The target is the ABC transporter domain of MacB, a macrolide export protein from Mannheimia succiniciproducens: IEIKELNRYFGEGENTVHVLKNISVNIEKGDFVAIIGQSGSGKSTLMNIIGCLDTATSGSYKIDGKETNELTSDQLSDLRSQKFGFIFQRYNLLSALTAAENVALPAIYAGKSQSERLARAEELLKKLGLDGKEKNKPSELSGGQQQRVSIARALMNGGEIILADEPTGALDSHSGENVLEILRQLHSEGHTIIMVTHDKNIAASANRIIEIKDGEIIDDTQKHPVQNTVNNQSKAKSR

The starting binder is a 113-residue nanobody: QVQLQESGGGLVQPGGSLRLSCAASGTPLSPLANGWYRQAPGKERELVASIFLGGETNYAESVEGRFTISRDNVKNTLYLQMNSLKPEDTAMYYCRDNWYGSWGQGTQVTVSS

Predicted complex (target, then binder):
Amino acid sequence: IEIKELNRYFGEGENTVHVLKNISVNIEKGDFVAIIGQSGSGKSTLMNIIGCLDTATSGSYKIDGKETNELTSDQLSDLRSQKFGFIFQRYNLLSALTAAENVALPAIYAGKSQSERLARAEELLKKLGLDGKEKNKPSELSGGQQQRVSIARALMNGGEIILADEPTGALDSHSGENVLEILRQLHSEGHTIIMVTHDKNIAASANRIIEIKDGEIIDDTQKHPVQNTVNNQSKAKSR
Amino acid sequence: QVQLQESGGGLVQPGGSLRLSCAASGTPLSPLANGWYRQAPGKERELVASIFLGGETNYAESVEGRFTISRDNVKNTLYLQMNSLKPEDTAMYYCRDNWYGSWGQGTQVTVSS
């Protein structure tokens, strides 16, 4: 991910708001990045542009060397579905669908058969401790369980880049710590994690912390990863 | 790749107790989701108990209150304490690392009346 001189405006005339102000940042494959800032800082707007849910007003955004403003609407939609998994504070689950059906939604747009989608969705739910809950609807799940369904959904198409907007913000401390540990495990397996939060304690889970204030990056601190995630997995031979 | 080996099965009288162990090797047992499953003769494999991050557990209704799942991350071992055993608990018991999707070979539990 390469972003240069990115700007985002909302509104028209006197009501125009310059939300992102000349943002330049690079995020590498396998990074765990926390974007921090207070409410109204622009952090969620930046995440939405990174996830191809919104477009910049000006500037450059490249992913894998490809300029995103040169892509067609169909190509951008394919990029969004194939590259990104999304985790939202309020889960964004469809109340009429079961847990497995919610998890499987992203693969409808990836062209998989229904049986393939449901089998993978059920396996993802097992990974996240929801074995036996596949047919439950969101109203039958706790907040922590709903967020784990949301995480499974984010992984449905691979989850190469995971974008998390306040992923613990609606959760108690116990359930929130579980979500952070899931993100750490996914990072250790090679996923790129980009997390938006206003809580510095949550941000400390990341390898890199980017602070945004009033639409500008004011700090960008890289930390050395803790070696708790690579316990000789590199010893596994190709099979 | 995690390799799983169950132990602790055997023959026990109704009302008795057994503790199953599942030792992981190669790669440590995932600290995320793990579980015990069982398959009785002529039946499909079913969930017995699962454990998730922070100690969240889930039990089949048929074993709730009698069985306890636990995990020792230092010893890299998953346990199933089975109390008040009944003849209907007779089955081959398997451990599974649900994060990696790896199964053990199974250990037989037989409760004779």
């Amino acid at each position: 991910i390469e972003i240069k001189e990115l700007n985002r405006y909302f509104g028209e005339g006197e009501n125009t708001v310059h939300v992102l102000k000349n943002i330049s940042v690079n995020i590498e494959k396998g990074d765990f990045v926390a974007i921090i800032g207070q409410s109204g800082s622009g952090k969620s707007t930046l995440m939405n542009i990174i996830g191809c849910l919104d477009t910049a007003t000006s500037g450059s955004y490249k992913i894998d060397g490809k300029e995103t403003n040169e892509l067609t609407s169909d190509q951008l939609s394919d990029l969004r579905s194939q590259k990104f998994g999304f985790i939202f504070q309020r889960y964004n689950l469809l109340s009429a669908l079961t847990a497995a059906e919610n998890v499987a939604l992203p693969a409808i747009y990836a062209g998989k058969s229904q049986s393939e989608r449901l089998a993978r969705a059920e396996e993802l739910l097992k990974k996240l401790g929801l074995d036996g809950k596949e047919k439950n609807k969101p109203s039958e799940l706790s907040g922590g369980q709903q967020q784990r369904v949301s995480i499974a959904r984010a992984l449905m198409n691979g989850g190469e880049i995971i974008l998390a907007d306040e992923p613990t913000g609606a959760l108690d401390s116990h359930s929130g710590e579980n979500v952070l540990e899931i993100l750490r495990q996914l990072h250790s397996e090679g996923h790129t994690i980009i997390m938006v939060t206003h809580d510095k304690n949550i941000a400390a889970s990341a390898n890199r912390i980017i602070e945004i204030k009033d639409g500008e990056i004011i700090d960008d601190t890289q930390k050395h990863p803790v070696q708790n995630t690579v316990n000789n997995q590199s010893k596994a031979k190709s099979r | 790749q995690v390799q799983l080996q169950e132990s602790g099965g055997g023959l026990v009288q109704p009302g008795g107790s057994l503790r199953l162990s599942c030792a992981a090797s190669g790669t440590p047992l995932s600290p995320l989701a793990n579980g015990w499953y069982r398959q009785a003769p002529g039946k499909e494999r079913e969930l017995v108990a699962s454990i998730f991050l922070g100690g969240e557990t889930n039990y089949a209704e048929s074993v709730e209150g009698r069985f306890t799942i636990s995990r020792d991350n230092v010893k890299n071992t998953l346990y199933l304490q089975m109390n008040s055993l009944k003849p209907e608990d007779t089955a081959m018991y398997y451990c599974r690392d649900n994060w990696y999707g790896s199964w053990g070979q199974g250990t037989q539990v037989t409760v004779s009346s």

The site is mostly helical, with a hydrophobic patch (target L128, I182 and L186) among polar and charged residues such as K126, D131, R148 and H174. Numbering runs sequentially along each chain, without an antibody scheme.

The nanobody initially covers the patch with F52 from CDR2 and W99 from CDR3, two of its three binding loops. Its E56 and R96 form salt bridges, while framework residues Y37 and L47 meet target D131. Nothing here has been measured: every structure and outcome is a prediction. Each candidate is compared with the parent sequence, the best design up to that point.

## Candidate 1: L53Y+G54R

L53Y+G54R, in CDR2, is predicted to be strongly deleterious. In the parent sequence, L53 rests against target N178 and E181 and makes a backbone hydrogen bond to N178, while G54 just grazes target H174 and N178.

The candidate cannot be placed reliably on the target, so its contacts are unknown. Larger side chains may crowd the helix, or the loop may need glycine's flexibility.

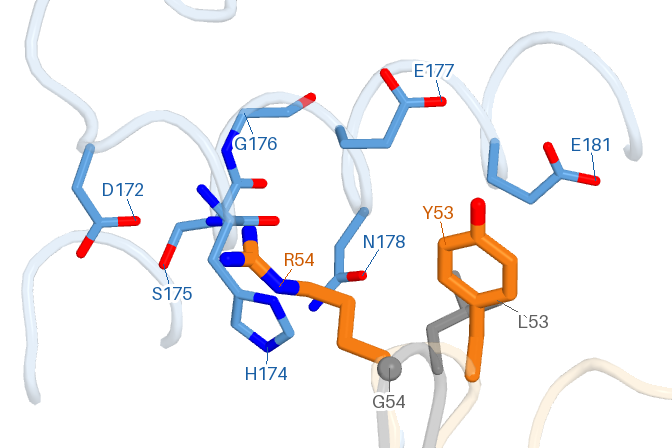
L53Y+G54R laid onto the parent's pose near target H174, N178 and E181, with old side chains in gray, new ones in orange and target residues in blue. Throughout, dashed lines are the polar contacts of just the one model drawn; some don't hold up in repeat predictions, and the text doesn't count them.

## Candidate 2: P28F+R96K

With P28F+R96K, computed binding goes down sharply. P28, in CDR1, has no lasting contact with the target. R96, in CDR3, forms a salt bridge with target E123 but also lies near the positive charge of target K126.

No dependable pose emerges to explain the loss. Lysine keeps the charge with a shorter reach, and replacing proline can loosen a loop, so either change could be responsible.

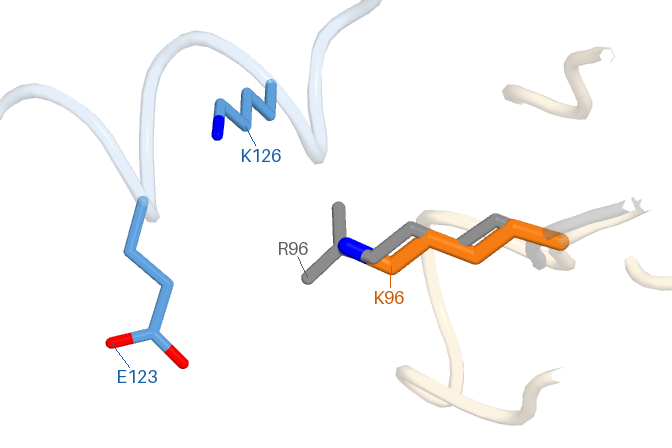
R96K beside target E123 and K126.

## Candidate 3: N98H

The CDR3 change N98H is predicted to bind far worse. N98 lies against target K126, and with histidine in its place there is no convincing model of the complex. This single change accounts for the loss, perhaps because a ring fits poorly where the smaller amide sits.

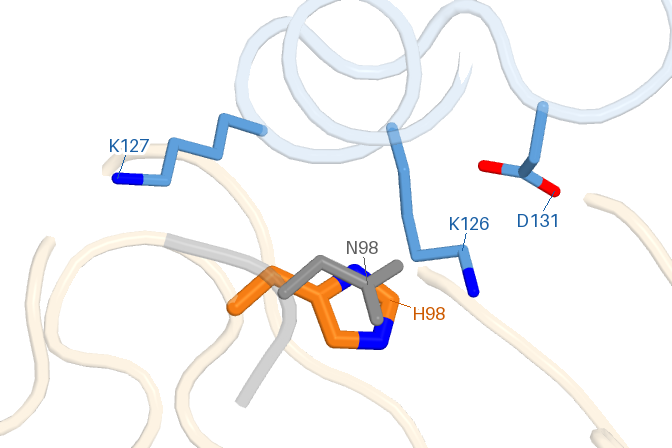
N98H with target K126, K127 and D131.

## Candidate 4: L32V+G55D

L32V+G55D comes out ahead in the prediction and becomes the parent sequence. In CDR1, L32 leans on target Q185, whereas the shorter valine only brushes K127, I182 and Q185. In CDR2, G55 has no stable partner, but aspartate hydrogen-bonds to target H174.

The binder's aromatics also gain contacts: F52 with target N178, and W99 with target L128 and I182. A smaller residue at 32 may let them settle closer, and the new hydrogen bond may anchor CDR2, but the two effects cannot be separated here.

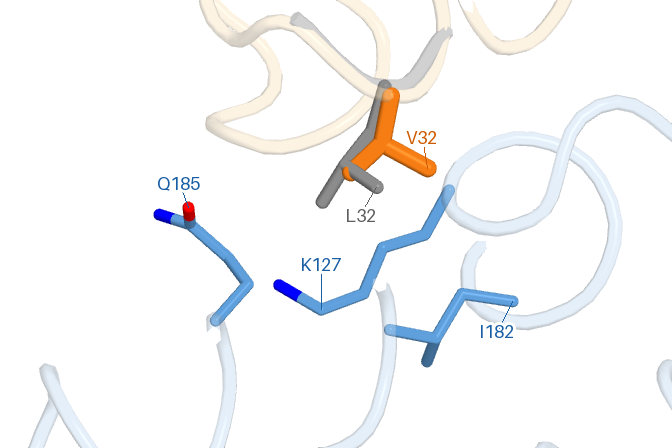
L32V near target K127, I182 and Q185.

## Candidate 5: F52W

F52W, in CDR2, is expected to hurt. Tryptophan keeps phenylalanine's contacts with target L128, G129, R148 and I182 but loses N178. Elsewhere, binder L53 picks up target I182 and binder N98 picks up target K126, while W99 loses its backbone hydrogen bond to target K127. The larger ring seems to shift the binder enough to disturb another loop.

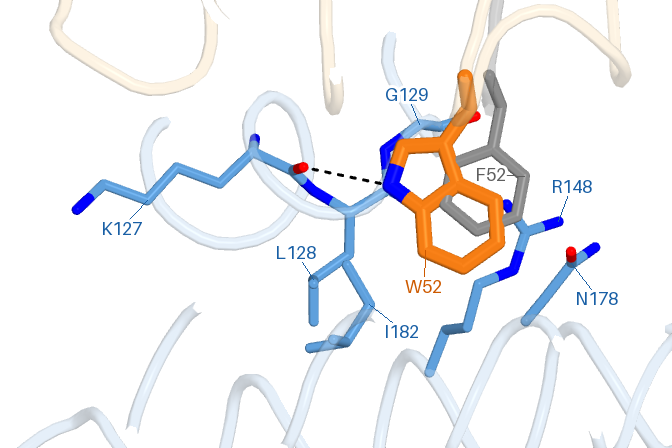
F52W among target K127, L128, G129, R148, N178 and I182.

## Candidate 6: N34Q+R96N

N34Q+R96N is predicted to be beneficial, and both changes are carried forward. Position 34, in CDR1, makes no persistent target contact with either side chain. At 96, asparagine gives up the salt bridge to target E123 and hydrogen-bonds to target K126, removing a close approach of like charges.

Binder P31, Y37 and L53 also gain packing against target Q185, K126 and I182, respectively. Relief of repulsion is one possible explanation, but an indirect effect of Q34 is another.

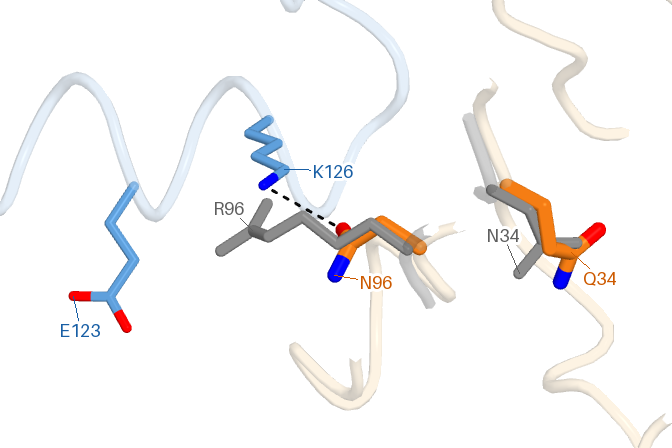
N34Q+R96N with target E123 and K126.

## Candidate 7: V32L+N96R

V32L+N96R, which restores two starting residues, comes out far behind in the prediction. Leucine contacts target I182 as well as Q185, and arginine recovers its salt bridge to target E123 along with its uneasy proximity to K126.

Meanwhile, binder Y37, L53 and W99 lose their packing against target K126, I182 and L128, respectively. One or both larger side chains may make local contacts at the expense of the overall fit.

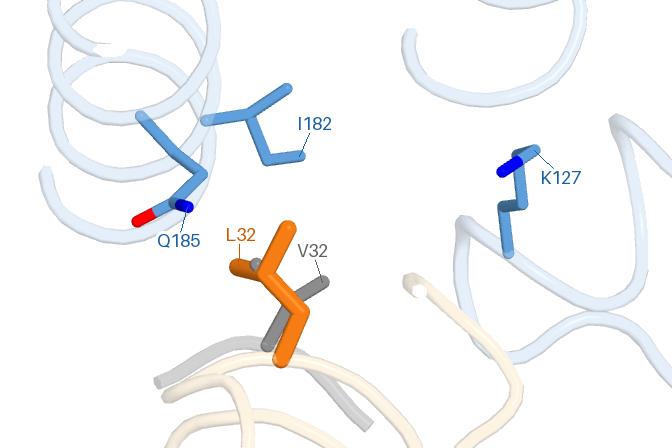
V32L beside target K127, I182 and Q185.

## Candidate 8: L53F

Computed binding goes up with L53F, which joins the parent sequence. Phenylalanine meets the same target residues as leucine (N178, E181 and I182), but its flat ring may cover this helix face better.

Its neighbours adjust too. Binder E56 gains a hydrogen bond to target Q145, and the bond from D55 to target H174, which had lapsed, returns. V32 moves from target Q185 to I182, and F52 loses target G129. Some of the benefit may therefore come from reseating the loops.

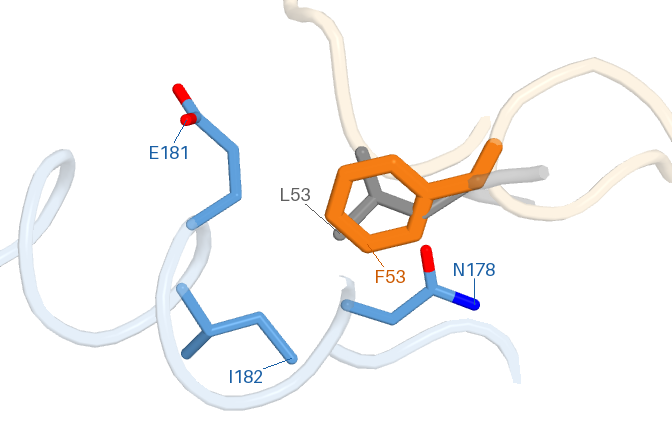
L53F against target N178, E181 and I182.

## Candidate 9: N58D+N96R

N58D+N96R is predicted to be neutral, so the parent sequence stays. In CDR2, N58 by now only skims target D131 and K133, whereas aspartate forms a salt bridge with K133. Arginine at 96 trades the hydrogen bond to target K126 for a salt bridge with E123, this time without a close approach to K126.

Arginine is evidently tolerable here. That casts suspicion on V32L in candidate 7, although the surrounding sequences differ.

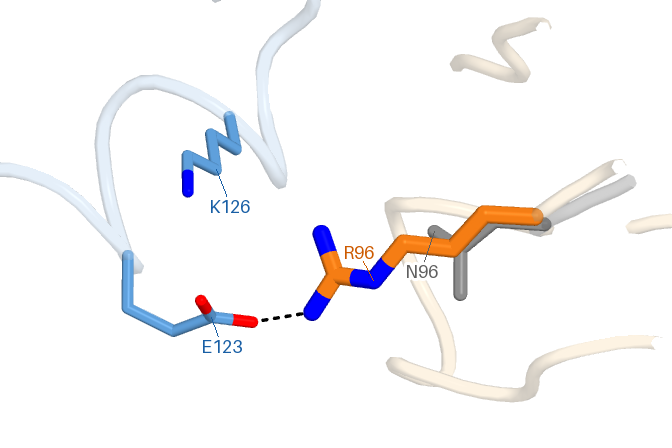
N96R near target E123 and K126.

## Candidate 10: D55Y+N96D

D55Y+N96D is predicted to bind worse. Tyrosine at 55 lies against target H174 instead of hydrogen-bonding to it, and forms a hydrogen bond with target N178. Aspartate at 96 turns the hydrogen bond with target K126 into a salt bridge. These contacts look reasonable and do not explain the loss, which cannot be assigned to either change alone.

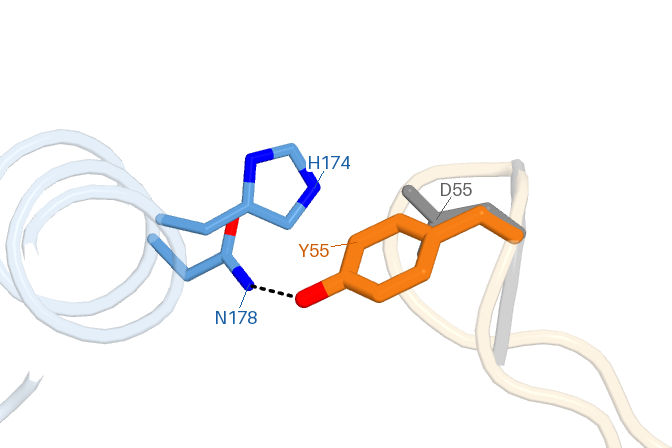
D55Y with target H174 and N178.

## Candidate 11: F53Y+D55V

F53Y+D55V is expected to hurt badly. Tyrosine keeps the contacts with target N178, E181 and I182, but valine's side chain cannot hydrogen-bond and hardly reaches target H174. In CDR1, P31 and V32 lose their packing against target Q185 and I182, respectively.

Losing the polar anchor at 55 is a plausible cause, though tyrosine's added hydroxyl could also be costly.

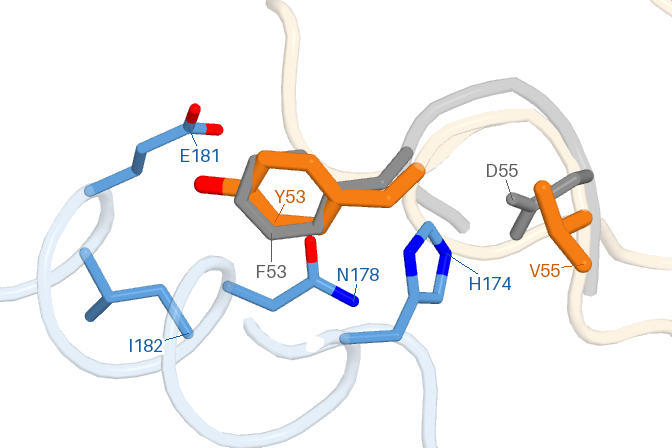
F53Y+D55V alongside target H174, N178, E181 and I182.

## Candidate 12: V32L+D55I

Computed binding goes down steeply with V32L+D55I. Leucine adds target Q185 to its contact with I182, while binder W99 loses its hold on I182. Isoleucine at 55 replaces the hydrogen bond to target H174 with a glancing touch.

As in candidate 7, leucine at 32 coincides with W99 losing part of the hydrophobic patch. This suggests crowding, although the lost hydrogen bond may matter as much.

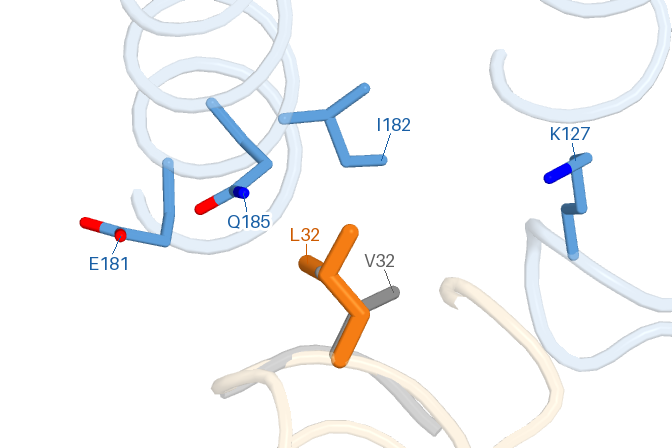
V32L among target K127, E181, I182 and Q185.

## Candidate 13: N58D

N58D alone comes out level in the prediction and is not kept. Aspartate again replaces faint contacts with target D131 and K133 by a salt bridge to K133. The cost of shedding water, or the nearby negative charge of D131, may cancel the attraction.

Since candidate 9 differs only by N96R and is also neutral, asparagine and arginine at 96 appear about equivalent in this background.

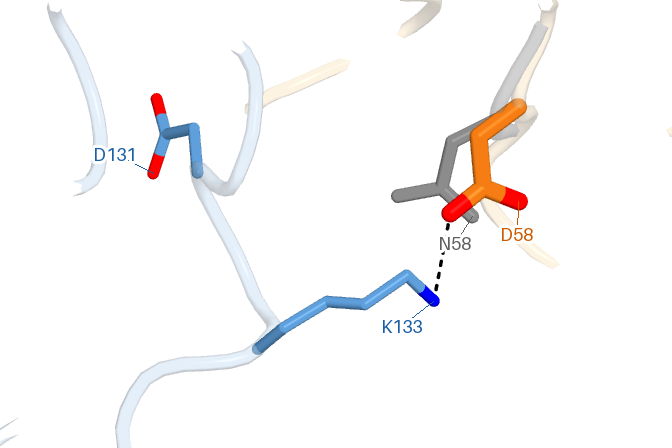
N58D beside target D131 and K133.

## Candidate 14: E56R

E56R, in CDR2, is predicted to be strongly deleterious. Glutamate forms a salt bridge with target R148 and a hydrogen bond with target Q145, while the arginine variant has no reliable pose. Reversing the charge probably turns attraction to R148 into repulsion, and the extra length may add to the problem.

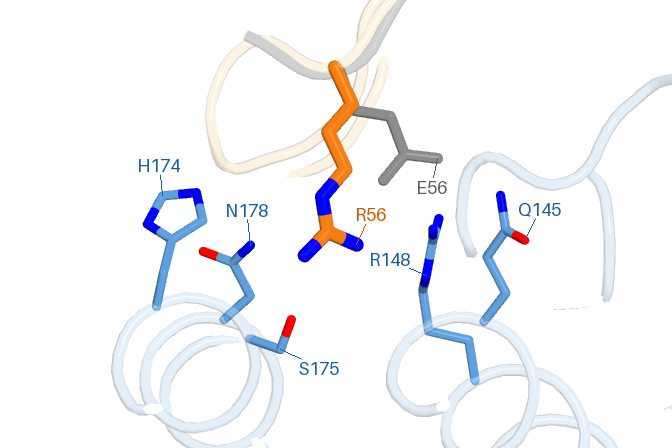
E56R laid onto the parent's pose near target Q145, R148, H174, S175 and N178.

## What the target wants

The best design is candidate 8, which carries L32V+N34Q+L53F+G55D+R96N. It has a confidently modelled interface and is predicted to bind far better than the start.

Its sequence is: QVQLQESGGGLVQPGGSLRLSCAASGTPLSPVAQGWYRQAPGKERELVASIFFGDETNYAESVEGRFTISRDNVKNTLYLQMNSLKPEDTAMYYCNDNWYGSWGQGTQVTVSS

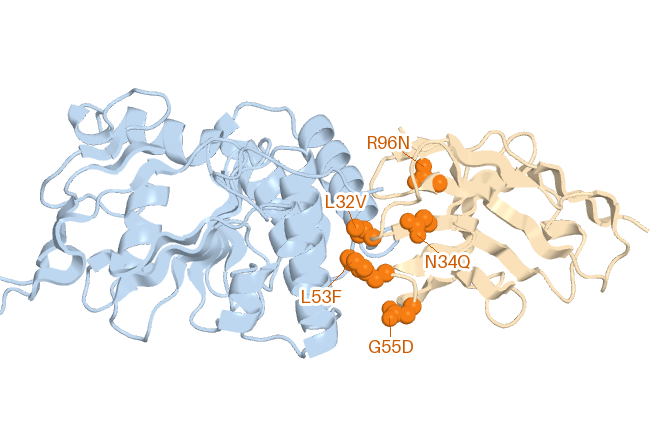
The whole final complex, with the target in pale blue, the binder in pale orange and side chains that differ from the start as orange spheres.

The predictions favor an aromatic core on the binder. F52 and W99 cover target L128 and I182, with W99 also hydrogen-bonding to target K127 and E189, and F53 lies along target N178, E181 and I182. Phenylalanine at 53 is the only improvement shown by a single change, and W99's role is inferred from contacts alone.

Beside that core, they favor acidic side chains in CDR2: E56 facing target R148 and Q145 and, less certainly, D55 facing target H174. Compact residues seem to suit binder positions 32 (valine) and 98 (asparagine), while framework Y37 and L47 hold target D131. Position 96 can take asparagine or, in at least one background, arginine, and the contribution of Q34 is unresolved.

The predictions argue against tryptophan at 52, arginine at 56 and histidine at 98. Leucine at 32 and hydrophobic or aromatic residues at 55 also look unfavorable, though only on the evidence of paired changes. An extra salt bridge, such as the one from binder position 58, does not by itself promise better computed binding.